# Designing a minibinder for nuclear transport factor 2

Target, nuclear transport factor 2: MGDKPIWEHIGSSFIQHYYQLFDNDRTQLGAIYIDASCLTWEGQQFQGKAAIVEKLSSLPFQKIQHSIMAQDHQPTPDSCIISMAVGQLKVDEDPIMGFHQMFLLKNINDAWVCTNDMFRLALHNFG

Starting binder: MSESERIVEFLSILIDIMKGIIKGVEEALSKSSGDEAEFLKKLLKILNRISYYAYYLRRRVKLQM

Predicted starting complex, target first:
């Protein structure tokens, strides 16, 4: 713990919170995003908190679980944090699949929010 | 029915067909030995990869809906 840079603590805490919230009740993700946020979801773009939460809430599945295999975090020159998660996704009765997701985190009013989010399902041949 | 819904329906039918074929091969394997069993194991690996890819494609389409 004492050896980790602050951006790694912030990024890893965000990832843990994000997927716990996503998997348990993704309708609550509004606090994560702002009106300026952009999501690219499997190549489709969604602009703003309302559109992002609407998309994620409308996804046609009942059960989902993310399992994080790896994560990387970088500070940016303008005091944001890039966080990347790589892992596995179990949706309903489908077999486990891979995924990658990258977040840009910004501190606004003493809260870390996600301003940029990119998600892709991966064909999992190595995990 | 939209294009995406037609694709999901097609892949669901394919997945169901693959399940039946895989089950048949598994049953044949349970009754086999020697060279026949080794062939059926290899066939099963191929069939399972095809089945997995069909699930992957269907999930991608569903995620974009």
């Amino acid at each position: 713990m004492g050896d980790k840079p602050i951006w790694e603590h912030i990024g890893s805490s965000f990832i843990q919170h994000y997927y716990q919230l996503f998997d348990n009740d993704r309708t609550q993700l509004g606090a994560i995003y702002i009106d300026a946020s952009c999501l690219t979801w499997e190549g489709q773009q969604f602009q703003g908190k309302a559109a992002i939460v609407e998309k994620l809430s409308s996804l046609p599945f009942q059960k989902i679980q993310h399992s994080i295999m790896a994560q990387d975090h970088q500070p940016t020159p303008d005091s944001c944090i890039i966080s990347m998660a790589v892992g596995q996704l179990k949706v309903d009765e489908d077999p486990i699949m891979g995924f990658h997701q990258m977040f840009l985190l910004k501190n606004i009013n003493d809260a870390w929010v996600c301003t940029n989010d990119m998600f892709r399902l991966a064909l999992h041949n190595f995990g | 029915m939209s294009e995406s819904e037609r694709i999901v329906e097609f892949l669901s039918i394919l997945i169901d067909i693959m399940k039946g074929i895989i089950k048949g091969v598994e049953e044949a394997l349970s009754k086999s030995s020697g060279d026949e069993a080794e062939f059926l194991k290899k066939l099963l690996k191929i069939l399972n990869r095809i089945s997995y890819y069909a699930y992957y494609l269907r999930r991608r389409v569903k995620l974009q809906m």

All structures and changes in binding described here are computed predictions, not laboratory measurements.

## Design 1: Tyr56Glu

Replacing binder Tyr56 with glutamate is predicted to diminish binding. The tyrosine ring lies against target Met97, Leu121 and Leu123. Glutamate gives up these contacts for a hydrogen bond to target His124, and a small, charged side chain is probably a poor cover for such a nonpolar patch. The starting binder remains the template, the best design so far, on which each new one is built.

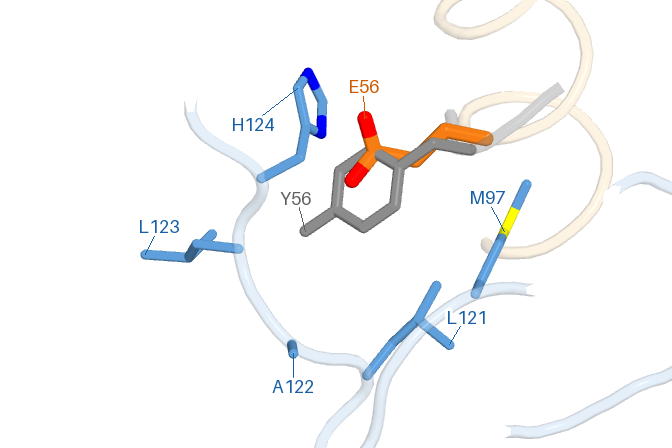
Tyr56Glu, with the old side chain in gray, the new one in orange, and target residues including Met97, Leu121 and His124 in blue. The close-ups each come from a single predicted structure, whose polar contacts are dashed; some don't hold up in repeat predictions, and the text doesn't count them.

## Design 2: Tyr52Phe, Tyr56Phe, Lys62Glu, Met65Glu

This design is much less likely to bind, by the model. In the template, Tyr52 hydrogen-bonds to the backbone of target Ile96, Lys62 rests on target Pro60, and the Met65 backbone bonds to target Lys55. The replacements remove two hydroxyl groups and add two negative charges, but the model cannot place the variant reliably, so the cause stays open.

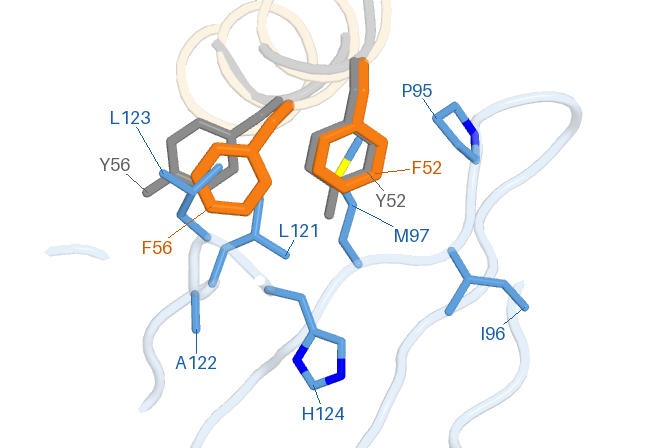
Tyr52Phe and Tyr56Phe laid onto the template's pose, near target Pro95, Ile96, Met97 and Leu123.

## Design 3: Lys42Arg, Tyr56Phe, Leu63Ala, Gln64Arg

The predicted effect is strongly negative. The template's Leu63 nestles among target Trp41, Glu42, Phe119 and Leu121, a space that alanine's methyl group could hardly fill. That is a plausible cause, though the variant's pose is too uncertain to check it and the other replacements may contribute.

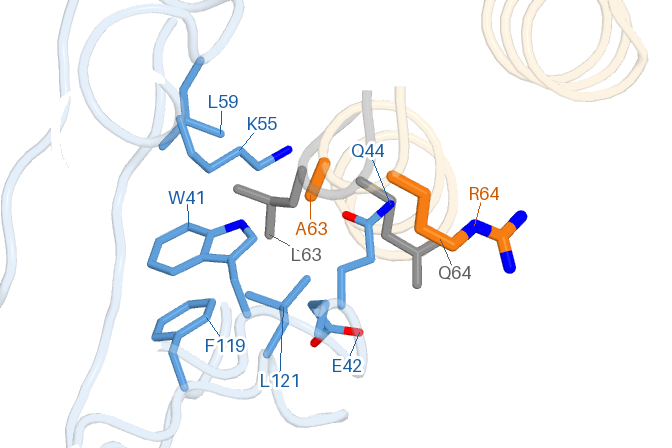
Leu63Ala and Gln64Arg laid onto the template's pose, near target Trp41, Glu42, Gln44 and Phe119.

## Design 4: Arg59Leu

Leucine at binder position 59, on the second helix, is predicted to boost binding. Arginine lies against target Val91, Met97 and Leu121; leucine keeps these contacts and adds Phe61. All are nonpolar, so leucine probably offers the packing without the cost of drawing a charged group away from water. This design becomes the template.

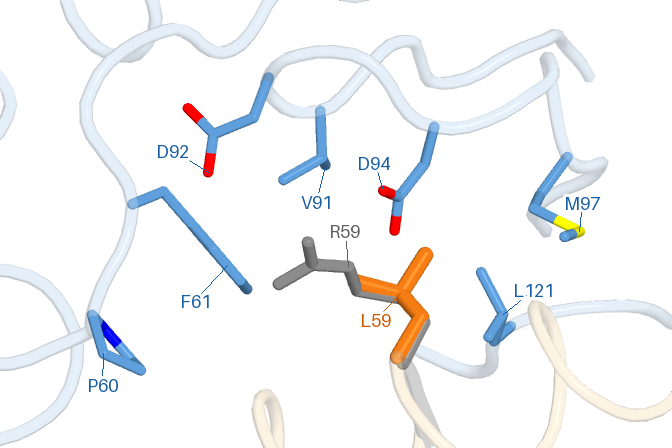
Arg59Leu among target Phe61, Val91, Met97 and Leu121.

## Design 5: Arg60Trp

With tryptophan at position 60, the design ranks lower. The template's Arg60 only grazes target Glu42 and Leu121, whereas tryptophan packs against Glu42 and hydrogen-bonds to it. However, binder Gln64 loses its bond to the Glu42 backbone and trades packing on target Gln44 for a hydrogen bond. The bulky ring may disturb its neighbor, and it also removes a positive charge beside an acidic residue.

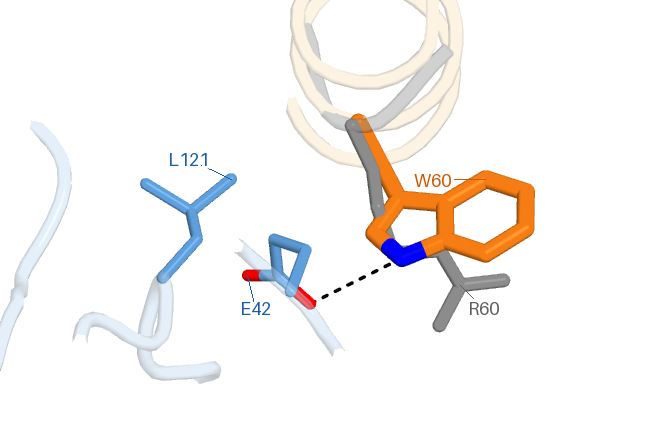
Arg60Trp beside target Glu42 and Leu121.

## Design 6: Arg49Gln, Leu59Arg, Leu63Ala, Gln64Arg

This combination is expected to be a far weaker binder. Ala63 retains the backbone hydrogen bonds to target Trp41 and Lys55 but loses all of leucine's packing, including that on Phe61, Phe119 and Leu121. Arg59 bonds to the backbone of target Leu89 and Pro95, yet it reverses the favorable replacement of design 4. Both changes probably contribute, in unknown shares.

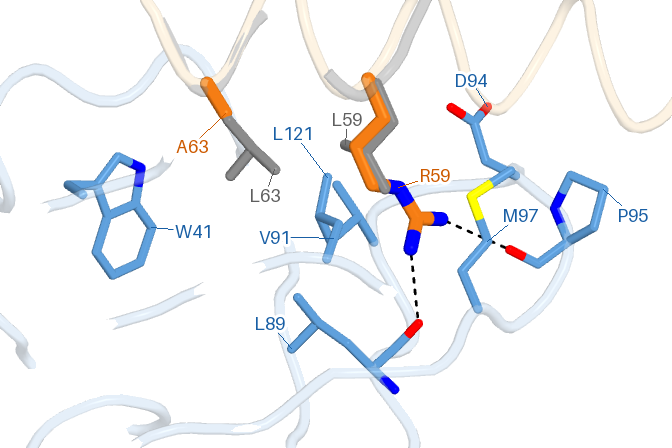
Leu63Ala and Leu59Arg, with target Trp41, Leu89, Val91, Pro95 and Leu121.

## Design 7: Tyr55Phe, Tyr56Trp, Leu63Val, Met65Leu

These replacements are predicted to diminish binding sharply. Phe55 keeps tyrosine's contacts with target Asp94 and Pro95. Trp56 gains a bond to the backbone of target Ala122 but leaves Leu121, and the shorter Val63 reaches neither Phe119 nor Leu121. Thinner coverage of this nonpolar surface may explain the result, though no replacement is tested alone.

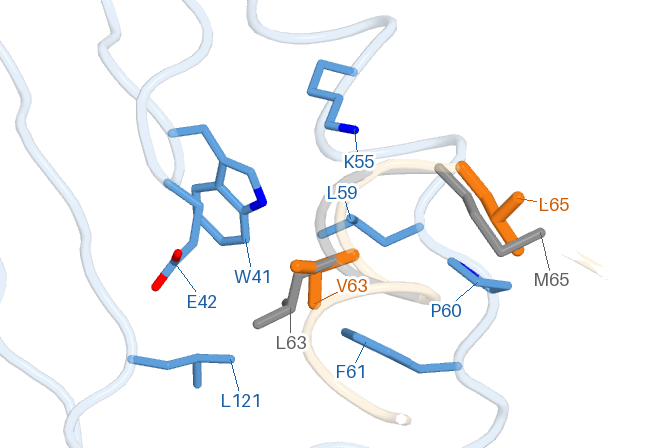
Leu63Val and Met65Leu near target Trp41, Lys55, Phe61 and Leu121.

## Design 8: Arg49Gln

The predicted effect is neutral. Binder Arg49 only brushes target Phe126, while glutamine packs against it and hydrogen-bonds to its backbone. A bond at the edge of an interface often just replaces one to water, which may be why it earns nothing here. The template keeps arginine.

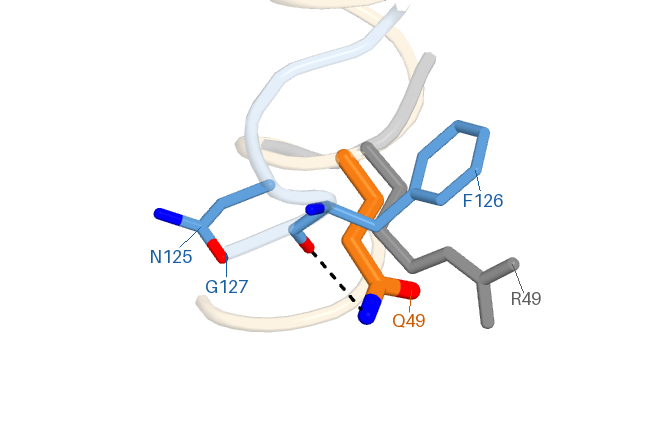
Arg49Gln beside target Asn125, Phe126 and Gly127.

## Design 9: Lys45Met, Lys62Met, Leu63Phe, Met65Val

By the model, this design is less likely to bind. Phe63 leaves target Glu42 and reaches target Leu59 and Val91, but the binder's Met62 and Leu59 both lack the template's contacts with target Phe61. The rigid ring may crowd its neighbors, although the other replacements could be responsible.

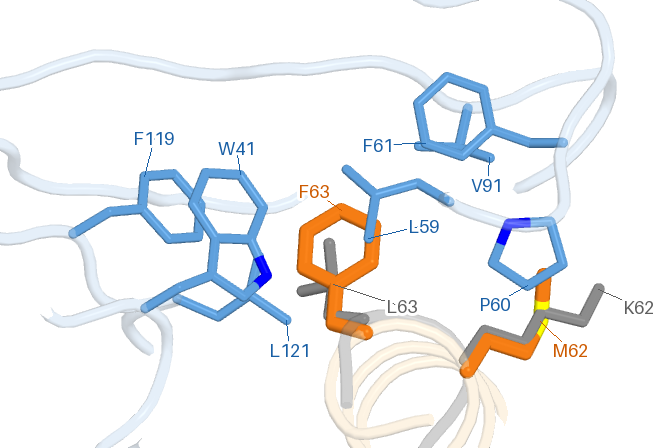
Leu63Phe and Lys62Met, with target Trp41, Pro60, Phe61 and Val91.

## Design 10: Arg49Pro

Proline at position 49 ranks about level with the template, which stays unchanged. The faint contact with target Phe126 disappears, suggesting again that this position adds little. Proline usually strains a helix, so the lack of a predicted penalty deserves some caution.

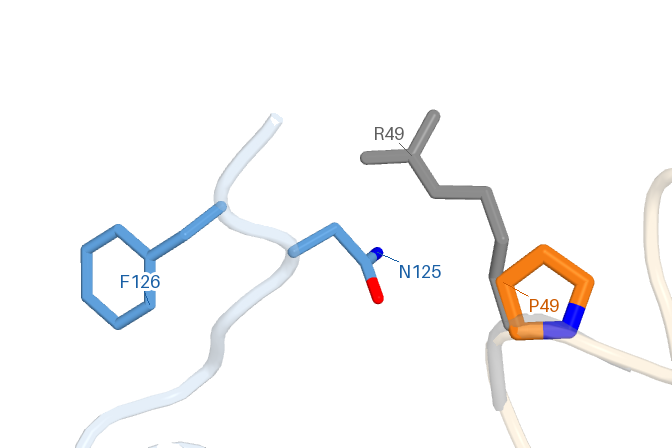
Arg49Pro near target Asn125 and Phe126.

## Design 11: Leu11Tyr, Ala37Gly, Leu63Met, Gln64Arg

This design is expected to be a stronger binder. Met63 loses leucine's contact with target Glu42 but keeps Trp41, Phe61, Phe119 and Leu121, and its flexible chain may adapt well to them. Arg64 preserves glutamine's contacts and adds a hydrogen bond from its own backbone to target Gln44. Binder positions 11 and 37 make no lasting contact with the target before or after. The credit belongs to the set, and all four replacements pass into the new template.

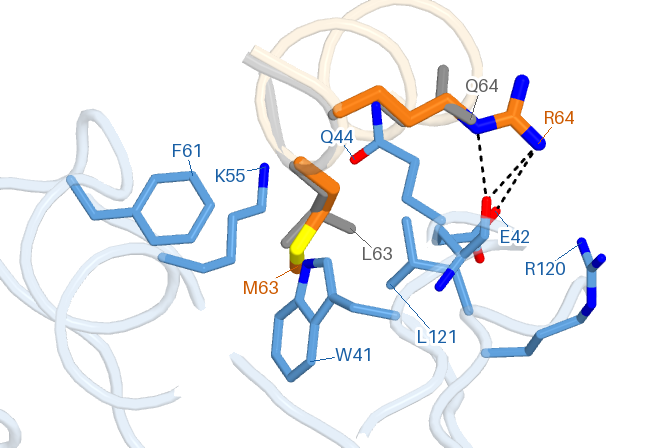
Leu63Met and Gln64Arg, with target Trp41, Glu42, Gln44, Phe61 and Leu121.

## Design 12: Ser4Ala, Asp16Asn, Gly24Ile, Arg60Lys

Predicted binding is essentially unchanged. The first three replacements lie on the binder's first helix, out of contact with the target. Lys60 exchanges arginine's packing on target Glu42 and Leu121 for a salt bridge to Glu42, but it also sits near the positive target Arg120. Attraction and repulsion may roughly cancel, and the template is retained.

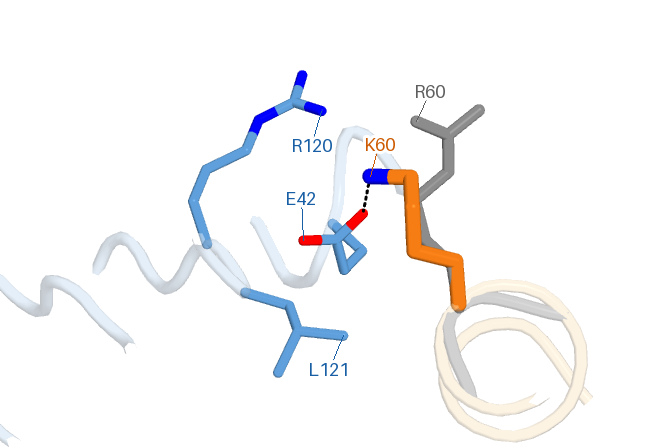
Arg60Lys near target Glu42, Arg120 and Leu121.

## Design 13: Lys41Arg, Arg49Gly, Arg60Lys, Lys62Ile

The model finds this design about as likely to bind as the template. Lys60 again pairs with target Glu42 near Arg120, and Gly49 gives up target Phe126. Ile62 keeps target Pro60 but not Phe61, which binder Leu59 also leaves. Since those Phe61 contacts are lost here without a net penalty, they may not explain design 9 by themselves. Nothing is carried forward.

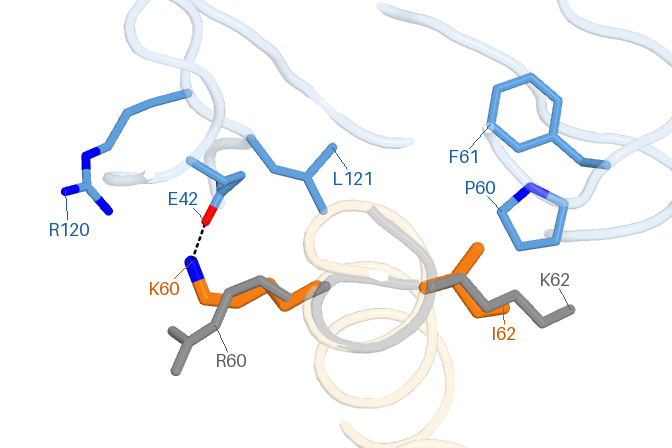
Arg60Lys and Lys62Ile, with target Glu42, Pro60, Phe61 and Arg120.

## Design 14: Arg49Glu, Tyr55Gly, Met63Glu, Arg64Tyr

This design ranks far lower. No dependable pose emerges, so any explanation rests on the template. Glu63 would put a charge among target Trp41, Phe61, Phe119 and Leu121, while Gly55 would remove the ring covering target Asp94 and Pro95 and could loosen the helix. Either might be costly.

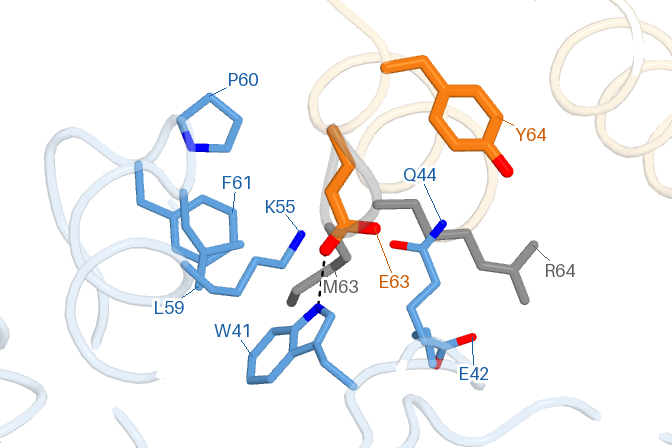
Met63Glu and Arg64Tyr, with target Trp41, Glu42, Gln44 and Phe61.

## Design 15: Val25Thr

This replacement makes no appreciable difference to predicted binding. Position 25 is on the binder's first helix, where neither valine nor the similarly shaped threonine engages the target. The template keeps valine.

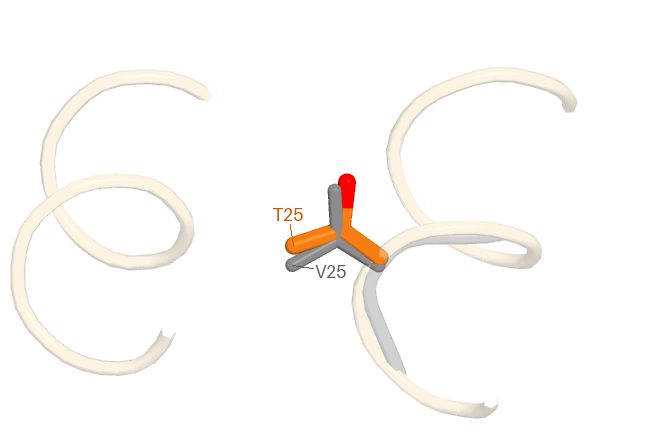
Val25Thr, with no target residue close enough to be drawn.

## Design 16: Met63Ile

The predicted effect of isoleucine at position 63 is negative. It keeps target Phe61 and Leu121 and picks up Glu42, but no longer packs against Trp41 or Phe119. Binder Met65 also loses its backbone bond to target Lys55. Like valine in design 7, isoleucine branches next to the backbone and misses Phe119, suggesting that shape and reach matter as well as nonpolar character. Methionine stays.

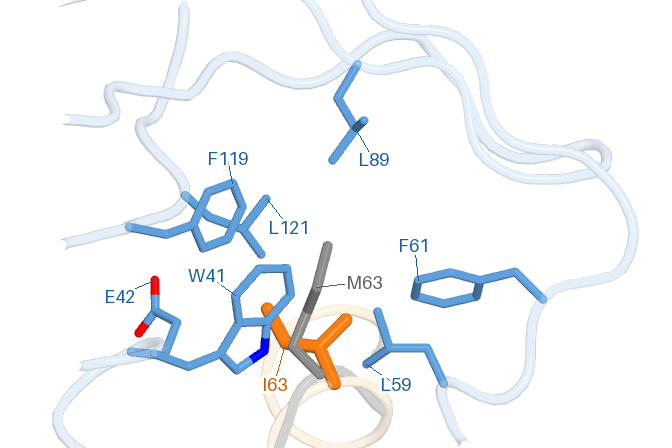
Met63Ile among target Trp41, Glu42, Phe61, Phe119 and Leu121.

## Design 17: Tyr52Leu

Leucine at position 52 ranks about the same as tyrosine. It still touches target Pro95 and Leu123, but loses Met97, Phe126 and the hydrogen bond to the Ile96 backbone. Binder Tyr56 gains a contact with target Ala122, though the contacts do not clearly explain why so much can go at so little cost. The template is unchanged.

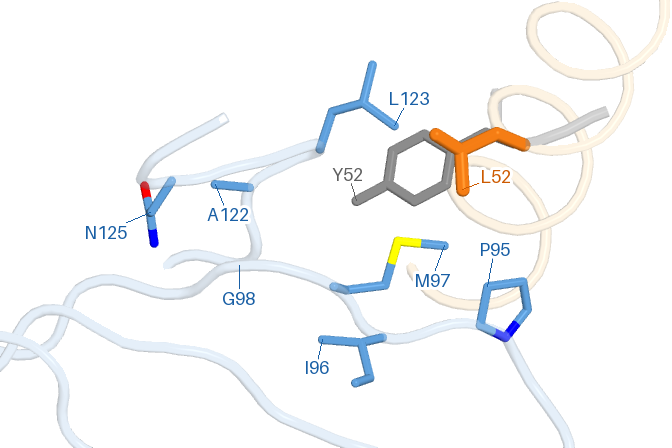
Tyr52Leu near target Pro95, Ile96, Met97 and Leu123.

## Design 18: Arg49Gln

Repeated on the current template, this replacement again leaves predicted binding about where it was. This time arginine packs against target Phe126 and glutamine only skims it, the reverse of design 8. The contact appears to matter little, and arginine is kept.

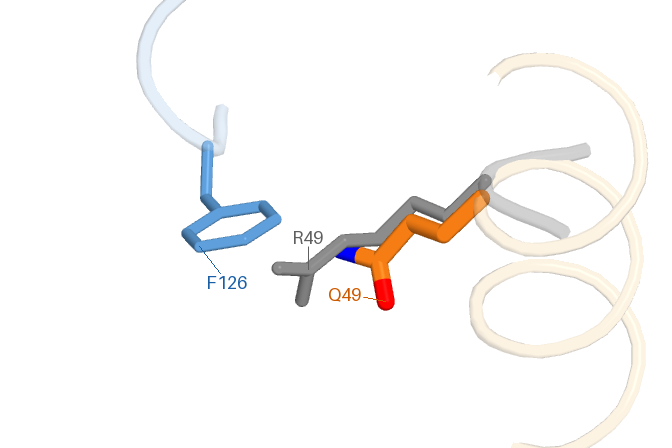
Arg49Gln beside target Phe126.

## Design 19: Tyr52Phe, Tyr56Glu, Arg58Tyr, Arg64Leu

The model rates this design far less likely to bind. It includes Tyr56Glu, already unfavorable alone, and removes the charge with which binder Arg58 forms a salt bridge to target Asp94. With no trustworthy pose, the loss cannot be divided among the replacements.

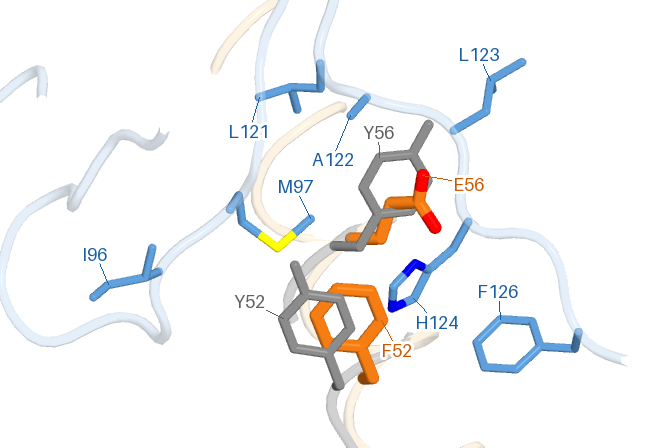
Tyr52Phe and Tyr56Glu, with target Ile96, Met97, Leu121 and Leu123.

## The final design

Design 11 is the best overall, with a confidently predicted interface, and it ranks far higher than the starting binder. It carries Leu11Tyr, Ala37Gly, Arg59Leu, Leu63Met and Gln64Arg.

Final binder: MSESERIVEFYSILIDIMKGIIKGVEEALSKSSGDEGEFLKKLLKILNRISYYAYYLRLRVKMRM

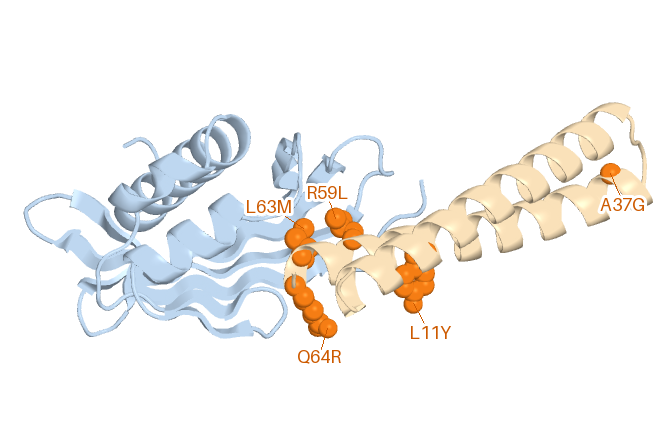
The final complex, with the target in pale blue, the binder in pale orange, and side chains that differ from the start as orange spheres.

## What the target wants

The predictions favor a helix that lays nonpolar side chains on the target's strands, with binder positions 56, 59 and 63 at the center, all touching target Leu121. At 56 they favor tyrosine over glutamate for covering target Met97 and Leu123; phenylalanine and tryptophan appear only in poorly ranked combinations. At 59 they favor leucine over arginine beside target Phe61, Val91 and Met97. At 63 they favor methionine or leucine, which reach target Trp41 and Phe119. Isoleucine ranks lower there, as does every combination containing alanine, valine, phenylalanine or glutamate at that position.

Around this center, the best design keeps Tyr55 on target Pro95, Arg58 paired with target Asp94, and Arg64 against target Glu42 and Gln44, though none is tested alone. Position 60 appears to accept arginine or lysine better than tryptophan. Position 52 tolerates leucine, and position 49 varies freely in the predictions when changed alone. The changes to avoid are those that put charge into the nonpolar center or shorten its side chains, even when they bring a new hydrogen bond.